# Design review: a nanobody against a cyanobacterial YCII-related protein

The starting design is a 118-residue nanobody that sits across the N-terminal segment and several helices of a YCII-related domain-containing protein from Cyanophyceae. Every structure here, and every gain, loss or tie, is computed rather than measured.

Target: MTVDWGLLTGRQGDKGKHQLPNTKHPTPKDKYQMPKYVLLGSYCEDVLEKRAPYRQAHLDGLAKQKESGVLITIGPTKDVTKVFGIYEADDEATVRQLIENDPYWQNGIWTEYSIQEWIQAI

Starting design: EVQLVESGGGLVQPGRSLTLSCAASGYSIEYDIMGWYRQAPGKQRELVAAIFGDEIYYADSVKGRFTISRDNAKNSIYLQMNSLRPEDTALYYCAQVYLGPRGVAIVWGQGTQVTVSS

A model of the two together, with the target as the first chain:
């Protein structure tokens, strides 16, 4: 897994204002709604045994994500073959990085996943 | 939220060494991006070193002199600072880097002062 250290060097301040709203049109940014994303993923075989060494770290990470507001809800199907989750973030790349940094992805507990933008009806 | 407490700062002569420690509580840091930043008077805070799993980053100004490490059993990271120079004088912060809804966000410790002076 390769970390993009450039995101952490913090070239702050100078990128601030980037030509944004110069249109008279009803300011879309005033009504910005942060996108939501659906995670659908798969667990490995023998998941209950294999996840055990990583489960606490995984749950700690989920708790941090929920506290930050990026994770709305997540959980496995009852047979523990699939995971479903809903995220809220400015872009899909943030959600993909959260999944790929997760101990379950790093250690093969989650074996595949997909992310799709989702519109909440109710 | 993780809580970060730095220690190990002090006043030292040029050429000497210091080890900074950062103890994390609340959550395990094993799978987090963790780092050391520093801020000298009148300057912007800058990343000095970071660690994620087995991947490590060093700023060019400290490569070969500083070593970051993590001890998962103590839920801590360290910065070994060798061959200290006056320009290393700064307030050093432990940082936990996470991804929030708007991208990268950082939890900061309170900082520990390092002063390198004759």
């Amino acid at each position: 897994m390769t970390v993009d250290w450039g995101l952490l060097t913090g070239r702050q301040g100078d990128k601030g204002k980037h030509q944004l709203p110069n249109t008279k049109h009803p300011t879309p940014k005033d009504k910005y709604q942060m996108p939501k994303y659906v995670l659908l993923g798969s667990y490995c075989e023998d998941v209950l045994e294999k996840r055990a060494p990583y489960r606490q770290a995984h749950l700690d990470g989920l708790a941090k994500q929920k506290e930050s507001g990026v994770l709305i809800t997540i959980g496995p199907t009852k047979d523990v073959t699939k995971v479903f989750g809903i995220y809220e973030a400015d872009d899909e790349a943030t959600v993909r990085q959260l999944i790929e940094n997760d101990p379950y992805w790093q250690n093969g507990i989650w074996t595949e996943y997909s992310i799709q933008e989702w519109i909440q009806a109710i | 939220e993780v809580q970060l407490v730095e220690s190990g700062g002090g006043l030292v002569q040029p050429g000497r060494s210091l080890t900074l420690s950062c103890a994390a509580s609340g959550y395990s840091i094993e799978y987090d991006i963790m780092g050391w930043y520093r801020q000298a008077p009148g300057k912007q805070r800058e990343l000095v070193a970071a660690i994620f799993g087995d991947e490590i980053y060093y700023a060019d100004s400290v490569k070969g002199r500083f070593t970051i490490s993590r001890d998962n059993a103590k839920n801590s990271i360290y910065l070994q600072m060798n061959s200290l120079r006056p320009e290393d004088t700064a307030l050093y912060y432990c940082a936990q880097v996470y991804l929030g809804p708007r991208g990268v966000a950082i939890v900061w410790g309170q900082g520990t002062q390092v002063t390198v002076s004759s």

Numbering is sequential along each chain, not by an antibody scheme. In CDR1, Tyr27 and Tyr31 rest on target helices, and Asp32 forms a salt bridge with target Lys64. CDR2 and nearby framework residues hold target Thr2, Val3, Trp5, Leu8 and Thr9. In CDR3, Leu99 lies against target Gln97 and Leu98, while Pro101 shares a backbone hydrogen bond with target Asp90.

## 1. Y27R

Here Y27R sharply lowers predicted binding. Binder Tyr27 lies along target Asp60, Ala63 and Lys64 and hydrogen-bonds to Glu67. With arginine, the nanobody cannot be placed reliably. Losing the ring and putting a positive charge beside target Lys64 may both contribute. The starting design remains the current lead.

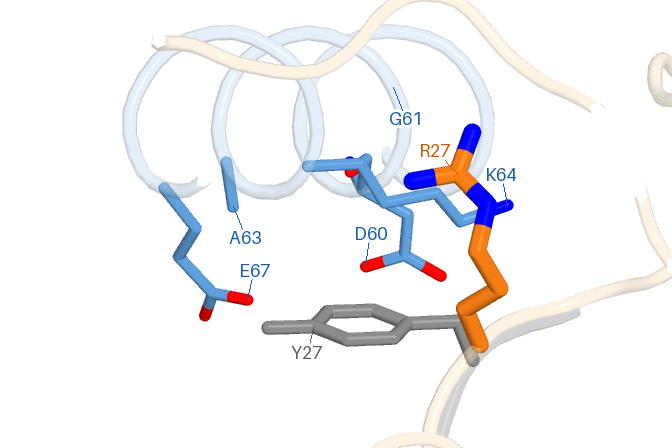
Y27R overlaid on the earlier pose, with the old side chain gray, the new one orange, and target Asp60, Ala63, Lys64 and Glu67 blue. The close-ups each come from a single predicted structure, whose polar contacts are dashed; the description keeps to bonds found in a majority of the models.

## 2. I56F

Were the binder to take on I56F, the expected result would be essentially no change in binding. Either side chain at this CDR2 position only grazes target Trp5, so the ring apparently has little to grip. Isoleucine stays.

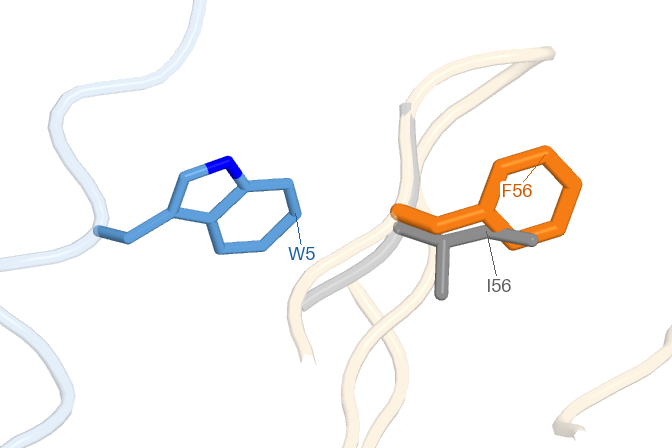
I56F beside target Trp5.

## 3. E55D

E55D appears beneficial to predicted binding. In CDR2, Glu55 hydrogen-bonds to the backbone of target Thr2 and Val3. Aspartate keeps the Val3 bond and lies against both Thr2 and Trp5. Binder Phe52 also reaches target Gln106, though some contacts fade elsewhere. The shorter acid may let the target's N-terminus sit closer. This variant becomes the current lead.

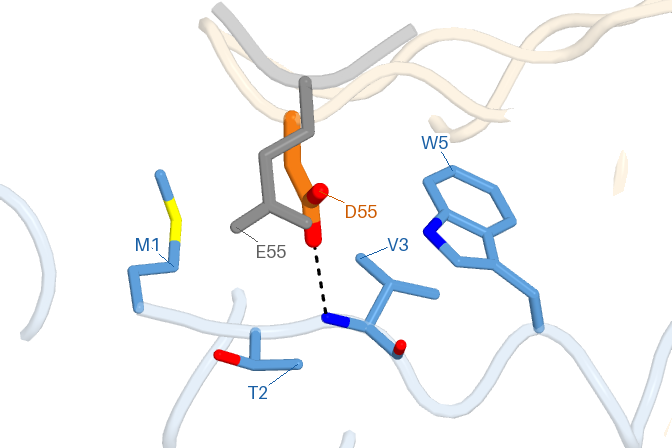
E55D with target Met1, Thr2, Val3 and Trp5.

## 4. V97I

The V97I change helps modelled binding. Both side chains contact target Leu8 from CDR3, and isoleucine's extra carbon plausibly fills the space better. Binder Ile33 now meets that leucine as binder Tyr37 and Leu47 release it, and binder Asp55 gains a hydrogen bond to target Trp5. The swap is carried forward.

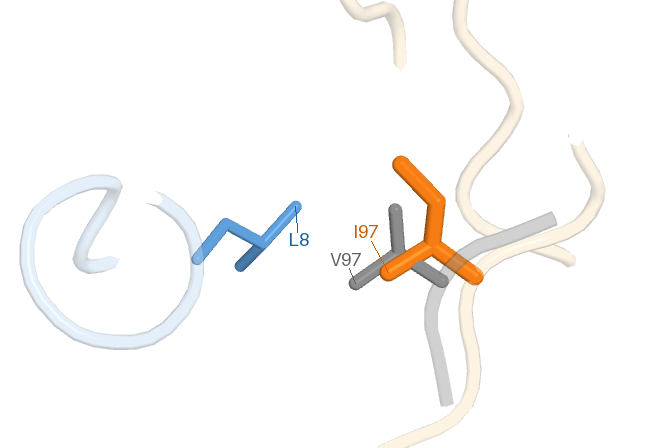
V97I against target Leu8.

## 5. R102D

Built from the current lead, the R102D variant is predicted to be a far weaker binder. Arg102 in CDR3 leans on target Met34, whereas aspartate leaves the complex without a dependable arrangement. The shorter, negative side chain may lose that contact and repel nearby target Asp90. Arginine stays.

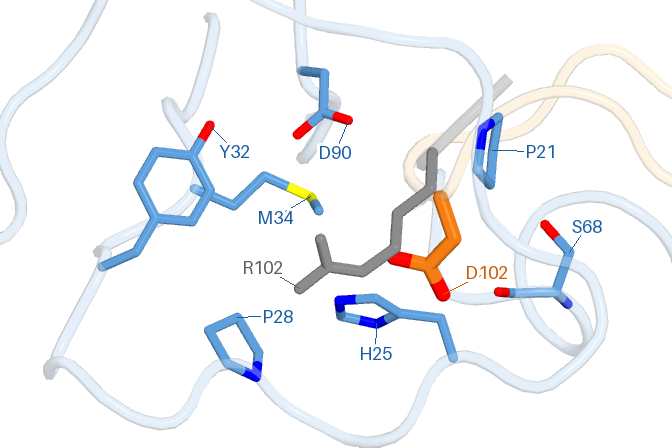
R102D overlaid on the earlier pose, near target Tyr32, Met34, Ser68 and Asp90.

## 6. D55N

Introduced into the current lead, D55N greatly loosens computed binding. Binder Asp55 hydrogen-bonds to target Trp5 and the Val3 backbone. Asparagine still touches Val3 but bonds to the target's Met1 backbone instead, and binder Ile33 loses target Trp5 and Leu8. Since the two side chains are similar in size, the carboxylate seems to matter. Aspartate stays.

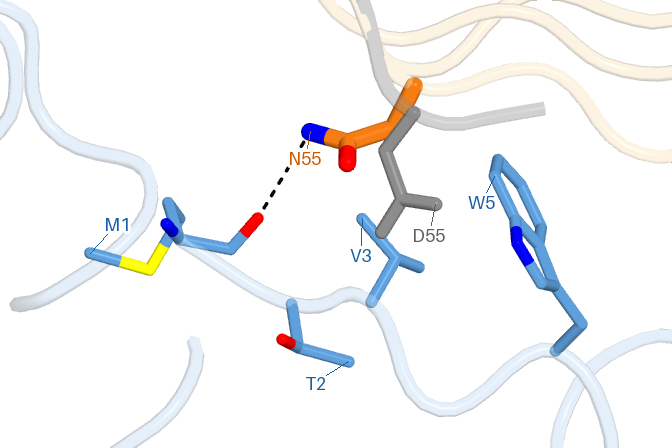
D55N with target Met1, Thr2, Val3 and Trp5.

## 7. Y57L

Here Y57L keeps predicted binding about steady. Tyr57 in CDR2 covers target Trp5 and Thr9, while leucine retains only Trp5, and binder Ile97 slips off target Leu8. A hydrophobic contact with the tryptophan may be enough at this position. The current lead keeps tyrosine.

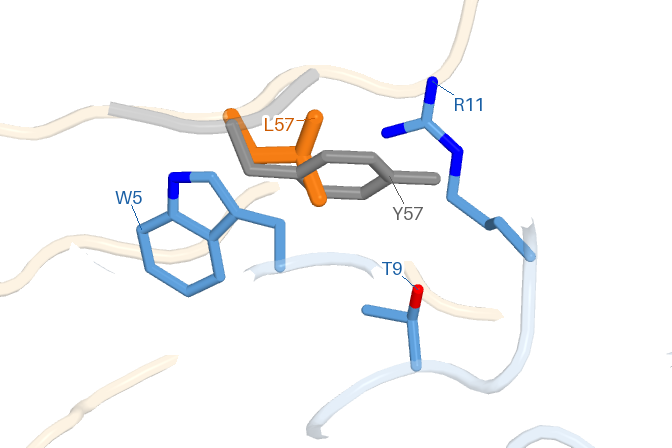
Y57L near target Trp5, Thr9 and Arg11.

## 8. L99G

Were the binder to take on L99G, a large loss of binding would be expected. Leu99 in CDR3 nestles among target Leu7, Gln97 and Leu98, bridging two helices. The glycine variant has no trustworthy placement, probably because it removes this hydrophobic bridge and makes the loop more flexible. Leucine stays.

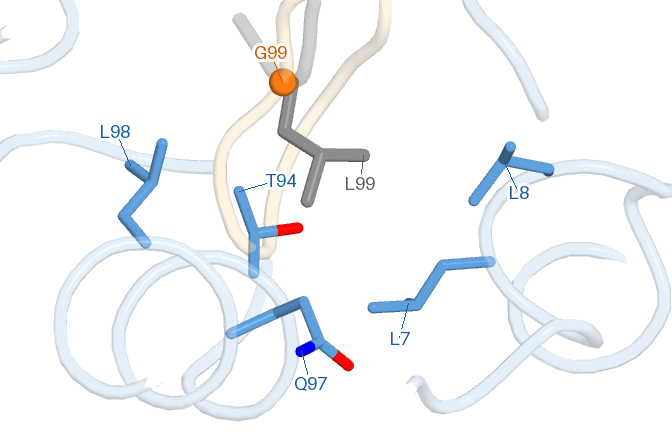
L99G overlaid on the earlier pose, among target Leu7, Leu8, Thr94, Gln97 and Leu98.

## 9. G100V

G100V appears inconsequential for modelled binding. Like glycine, valine at this CDR3 position only brushes target Ser68, Val70 and Thr94. Binder Arg102 gains a salt bridge to target Asp90 while binder Pro101 loses target Ser68, changes that may offset each other. The swap is not kept.

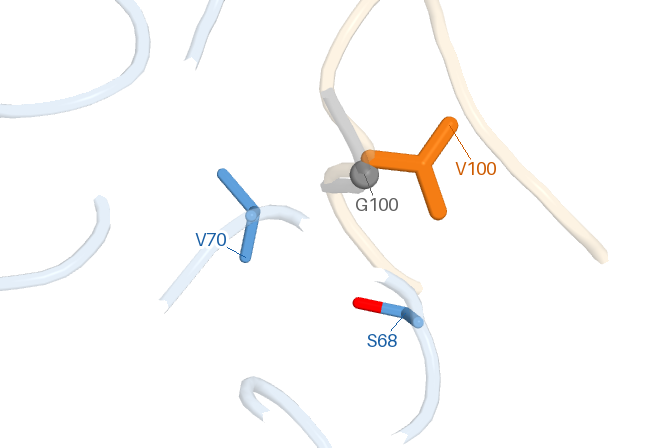
G100V beside target Ser68 and Val70.

## 10. F52H

The F52H change badly hurts predicted binding. Phe52 in CDR2 spans target Val3, Asn101 and Gln106, and histidine keeps all but Gln106. That small difference hardly explains so large a drop, though a smaller, more polar ring may tolerate burial poorly. Phenylalanine stays.

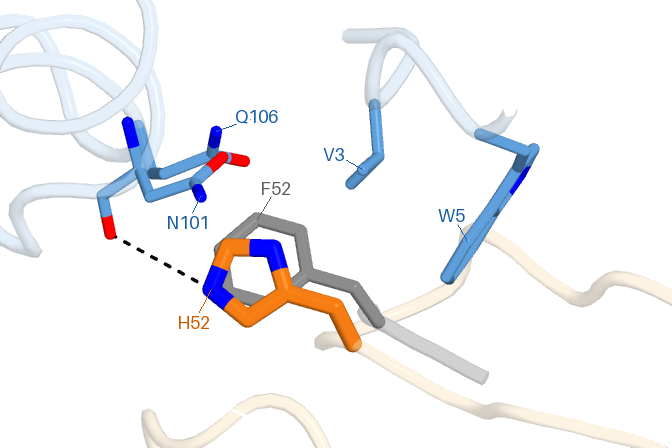
F52H among target Val3, Trp5, Asn101 and Gln106.

## 11. A105D

Built from the current lead, the A105D variant is computed to be the stronger binder. Neither residue at this CDR3 position holds a lasting target contact, so the contacts offer no direct explanation. Elsewhere, binder Tyr98 gains a hydrogen bond to target Lys64 and binder Leu47 returns to target Leu8, while binder Asp55 loses its bond to target Trp5. The swap joins E55D + V97I in the current lead.

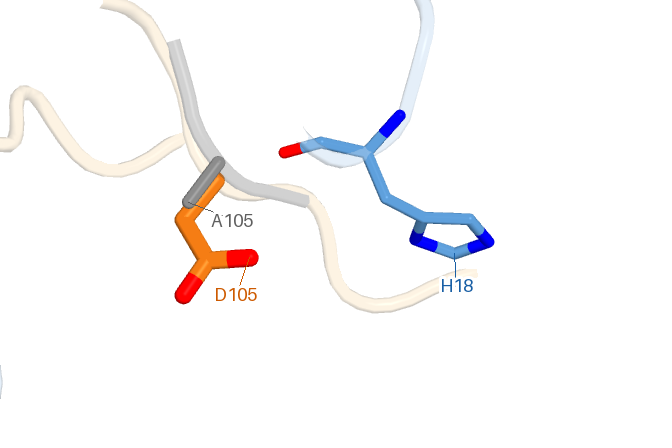
A105D with target His18.

## 12. A50S

Engineered into the current lead, A50S loosens predicted binding. The methyl group of Ala50 in CDR2 sits against target Trp5, whereas serine merely skims target Leu8. The nanobody shifts, and its Asp55 loses the bond to the target's Val3 backbone. A hydroxyl probably suits this nonpolar spot poorly, and alanine stays.

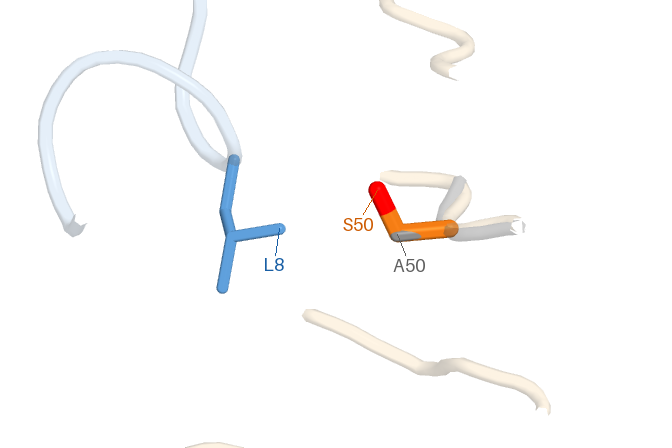
A50S near target Leu8, with the old binder overlaid on the new pose.

## 13. G100N

Here G100N lowers modelled binding steeply. Binder Gly100 lies at the edge of target Ser68, Val70 and Thr94, and with asparagine no convincing complex emerges. Because valine is tolerated, added bulk alone is an unlikely cause. A polar amide lacking partners is one possibility. Glycine stays.

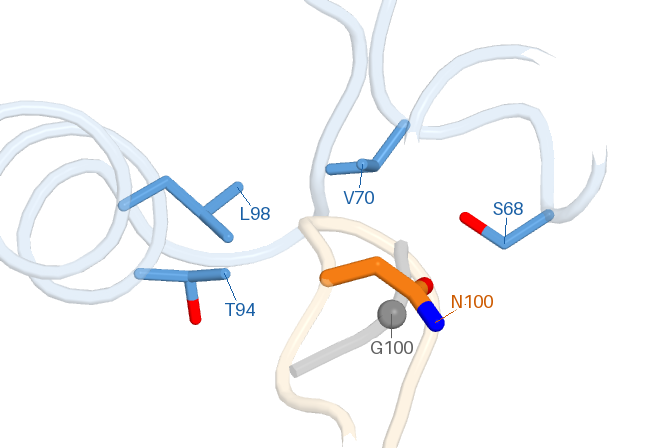
G100N overlaid on the earlier pose, near target Ser68, Val70, Thr94 and Leu98.

## 14. Y57G

Were the binder to take on Y57G, the predicted result would be a heavy loss of binding. Where tyrosine covers target Trp5 and Thr9, glycine scarcely reaches Trp5. The pose moves, and binder Ile33 and Asp55 also lose the tryptophan. Together with the neutral leucine swap, this suggests a need for hydrophobic bulk, aromatic or not. Tyrosine stays.

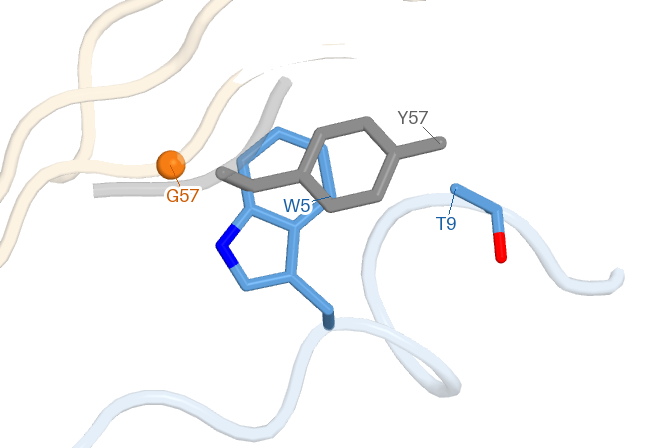
Y57G beside target Trp5 and Thr9.

## 15. Y31R

Y31R appears highly detrimental to computed binding. Tyr31 in CDR1 fits against target Ala57, Pro103 and Gln106 and hydrogen-bonds to Asn107. Arginine retains only Pro103, the nanobody shifts, and its Phe52 leaves target Asn101 and Gln106. A flexible, charged chain seems a poor substitute for the flat ring and its hydroxyl. The swap is dropped.

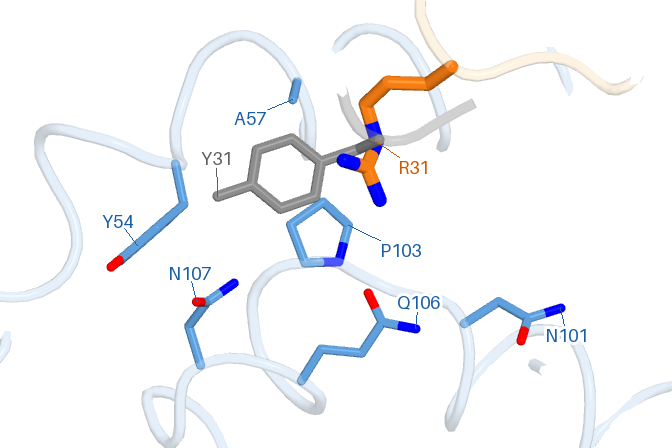
Y31R among target Tyr54, Ala57, Pro103, Gln106 and Asn107.

## 16. D55T

The D55T change severely hurts predicted binding. Threonine still touches target Val3 and Trp5, but trades aspartate's hydrogen bond to the Val3 backbone for one to the Met1 backbone. Asparagine makes the same trade, which strengthens the inference that this site prefers an acid. Aspartate stays.

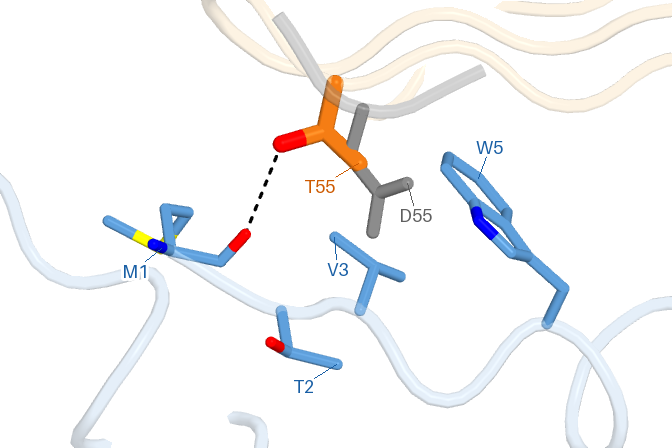
D55T with target Met1, Thr2, Val3 and Trp5.

## 17. G103I

Built from the current lead, the G103I variant is expected to be a much weaker binder. Gly103 in CDR3 has no persistent target contact, yet isoleucine leaves the binding pose uncertain. The contacts do not explain this, though the loop may need glycine's small size or backbone freedom. Glycine stays.

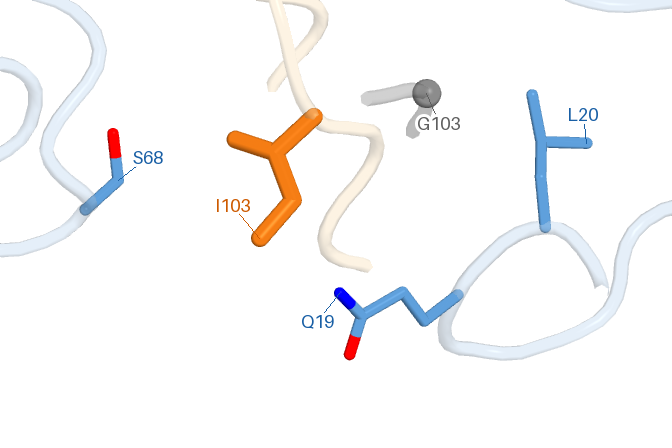
G103I overlaid on the earlier pose, near target Gln19, Leu20 and Ser68.

## The resulting design

The best design overall carries E55D + V97I + A105D. Its interface is modelled with confidence, and it is predicted to bind far better than the start.

Final design: EVQLVESGGGLVQPGRSLTLSCAASGYSIEYDIMGWYRQAPGKQRELVAAIFGDDIYYADSVKGRFTISRDNAKNSIYLQMNSLRPEDTALYYCAQIYLGPRGVDIVWGQGTQVTVSS

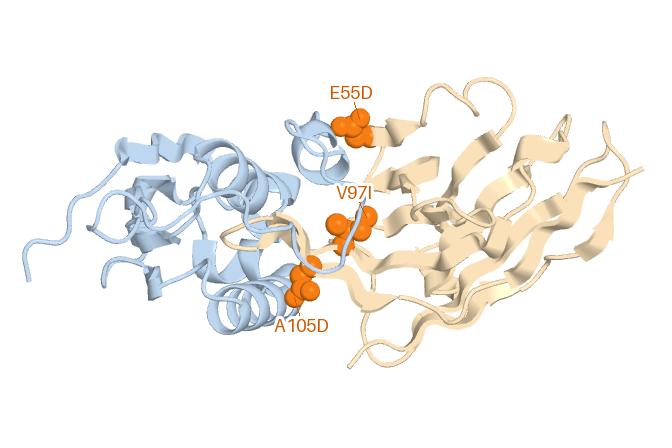
The final complex, with the target pale blue, the binder pale orange, and the side chains changed by E55D + V97I + A105D as orange spheres.

## What this target wants from a binder

The predictions favor a largely nonpolar cradle for target Trp5 and Leu8, built from binder Ile33, Leu47, Ala50, Ile97, Val104 and a sizeable side chain at 57, either tyrosine or leucine. Beside it, they favor a short acid at binder position 55 to accept a hydrogen bond from the target's Val3 backbone.

Around target Asn101 to Asn107, the preferred partners are the rings of binder Tyr31 and Phe52. In CDR3, Leu99 bridges target helices, while Pro101 and Arg102 meet the loops around target Met34 and Asp90. Binder Asp32 and Tyr98 supply polar partners for target Lys64, although neither is varied here. Aspartate is also favored at binder position 105, apparently indirectly.

On the binder, the predictions argue against arginine at 27 or 31, more polar replacements at 50 or 52, a neutral residue at 55, glycine at 57 or 99, and an acid at 102. Even positions with little direct contact need care: 100 accepts valine but not asparagine, and 103 fares far better as glycine than as isoleucine.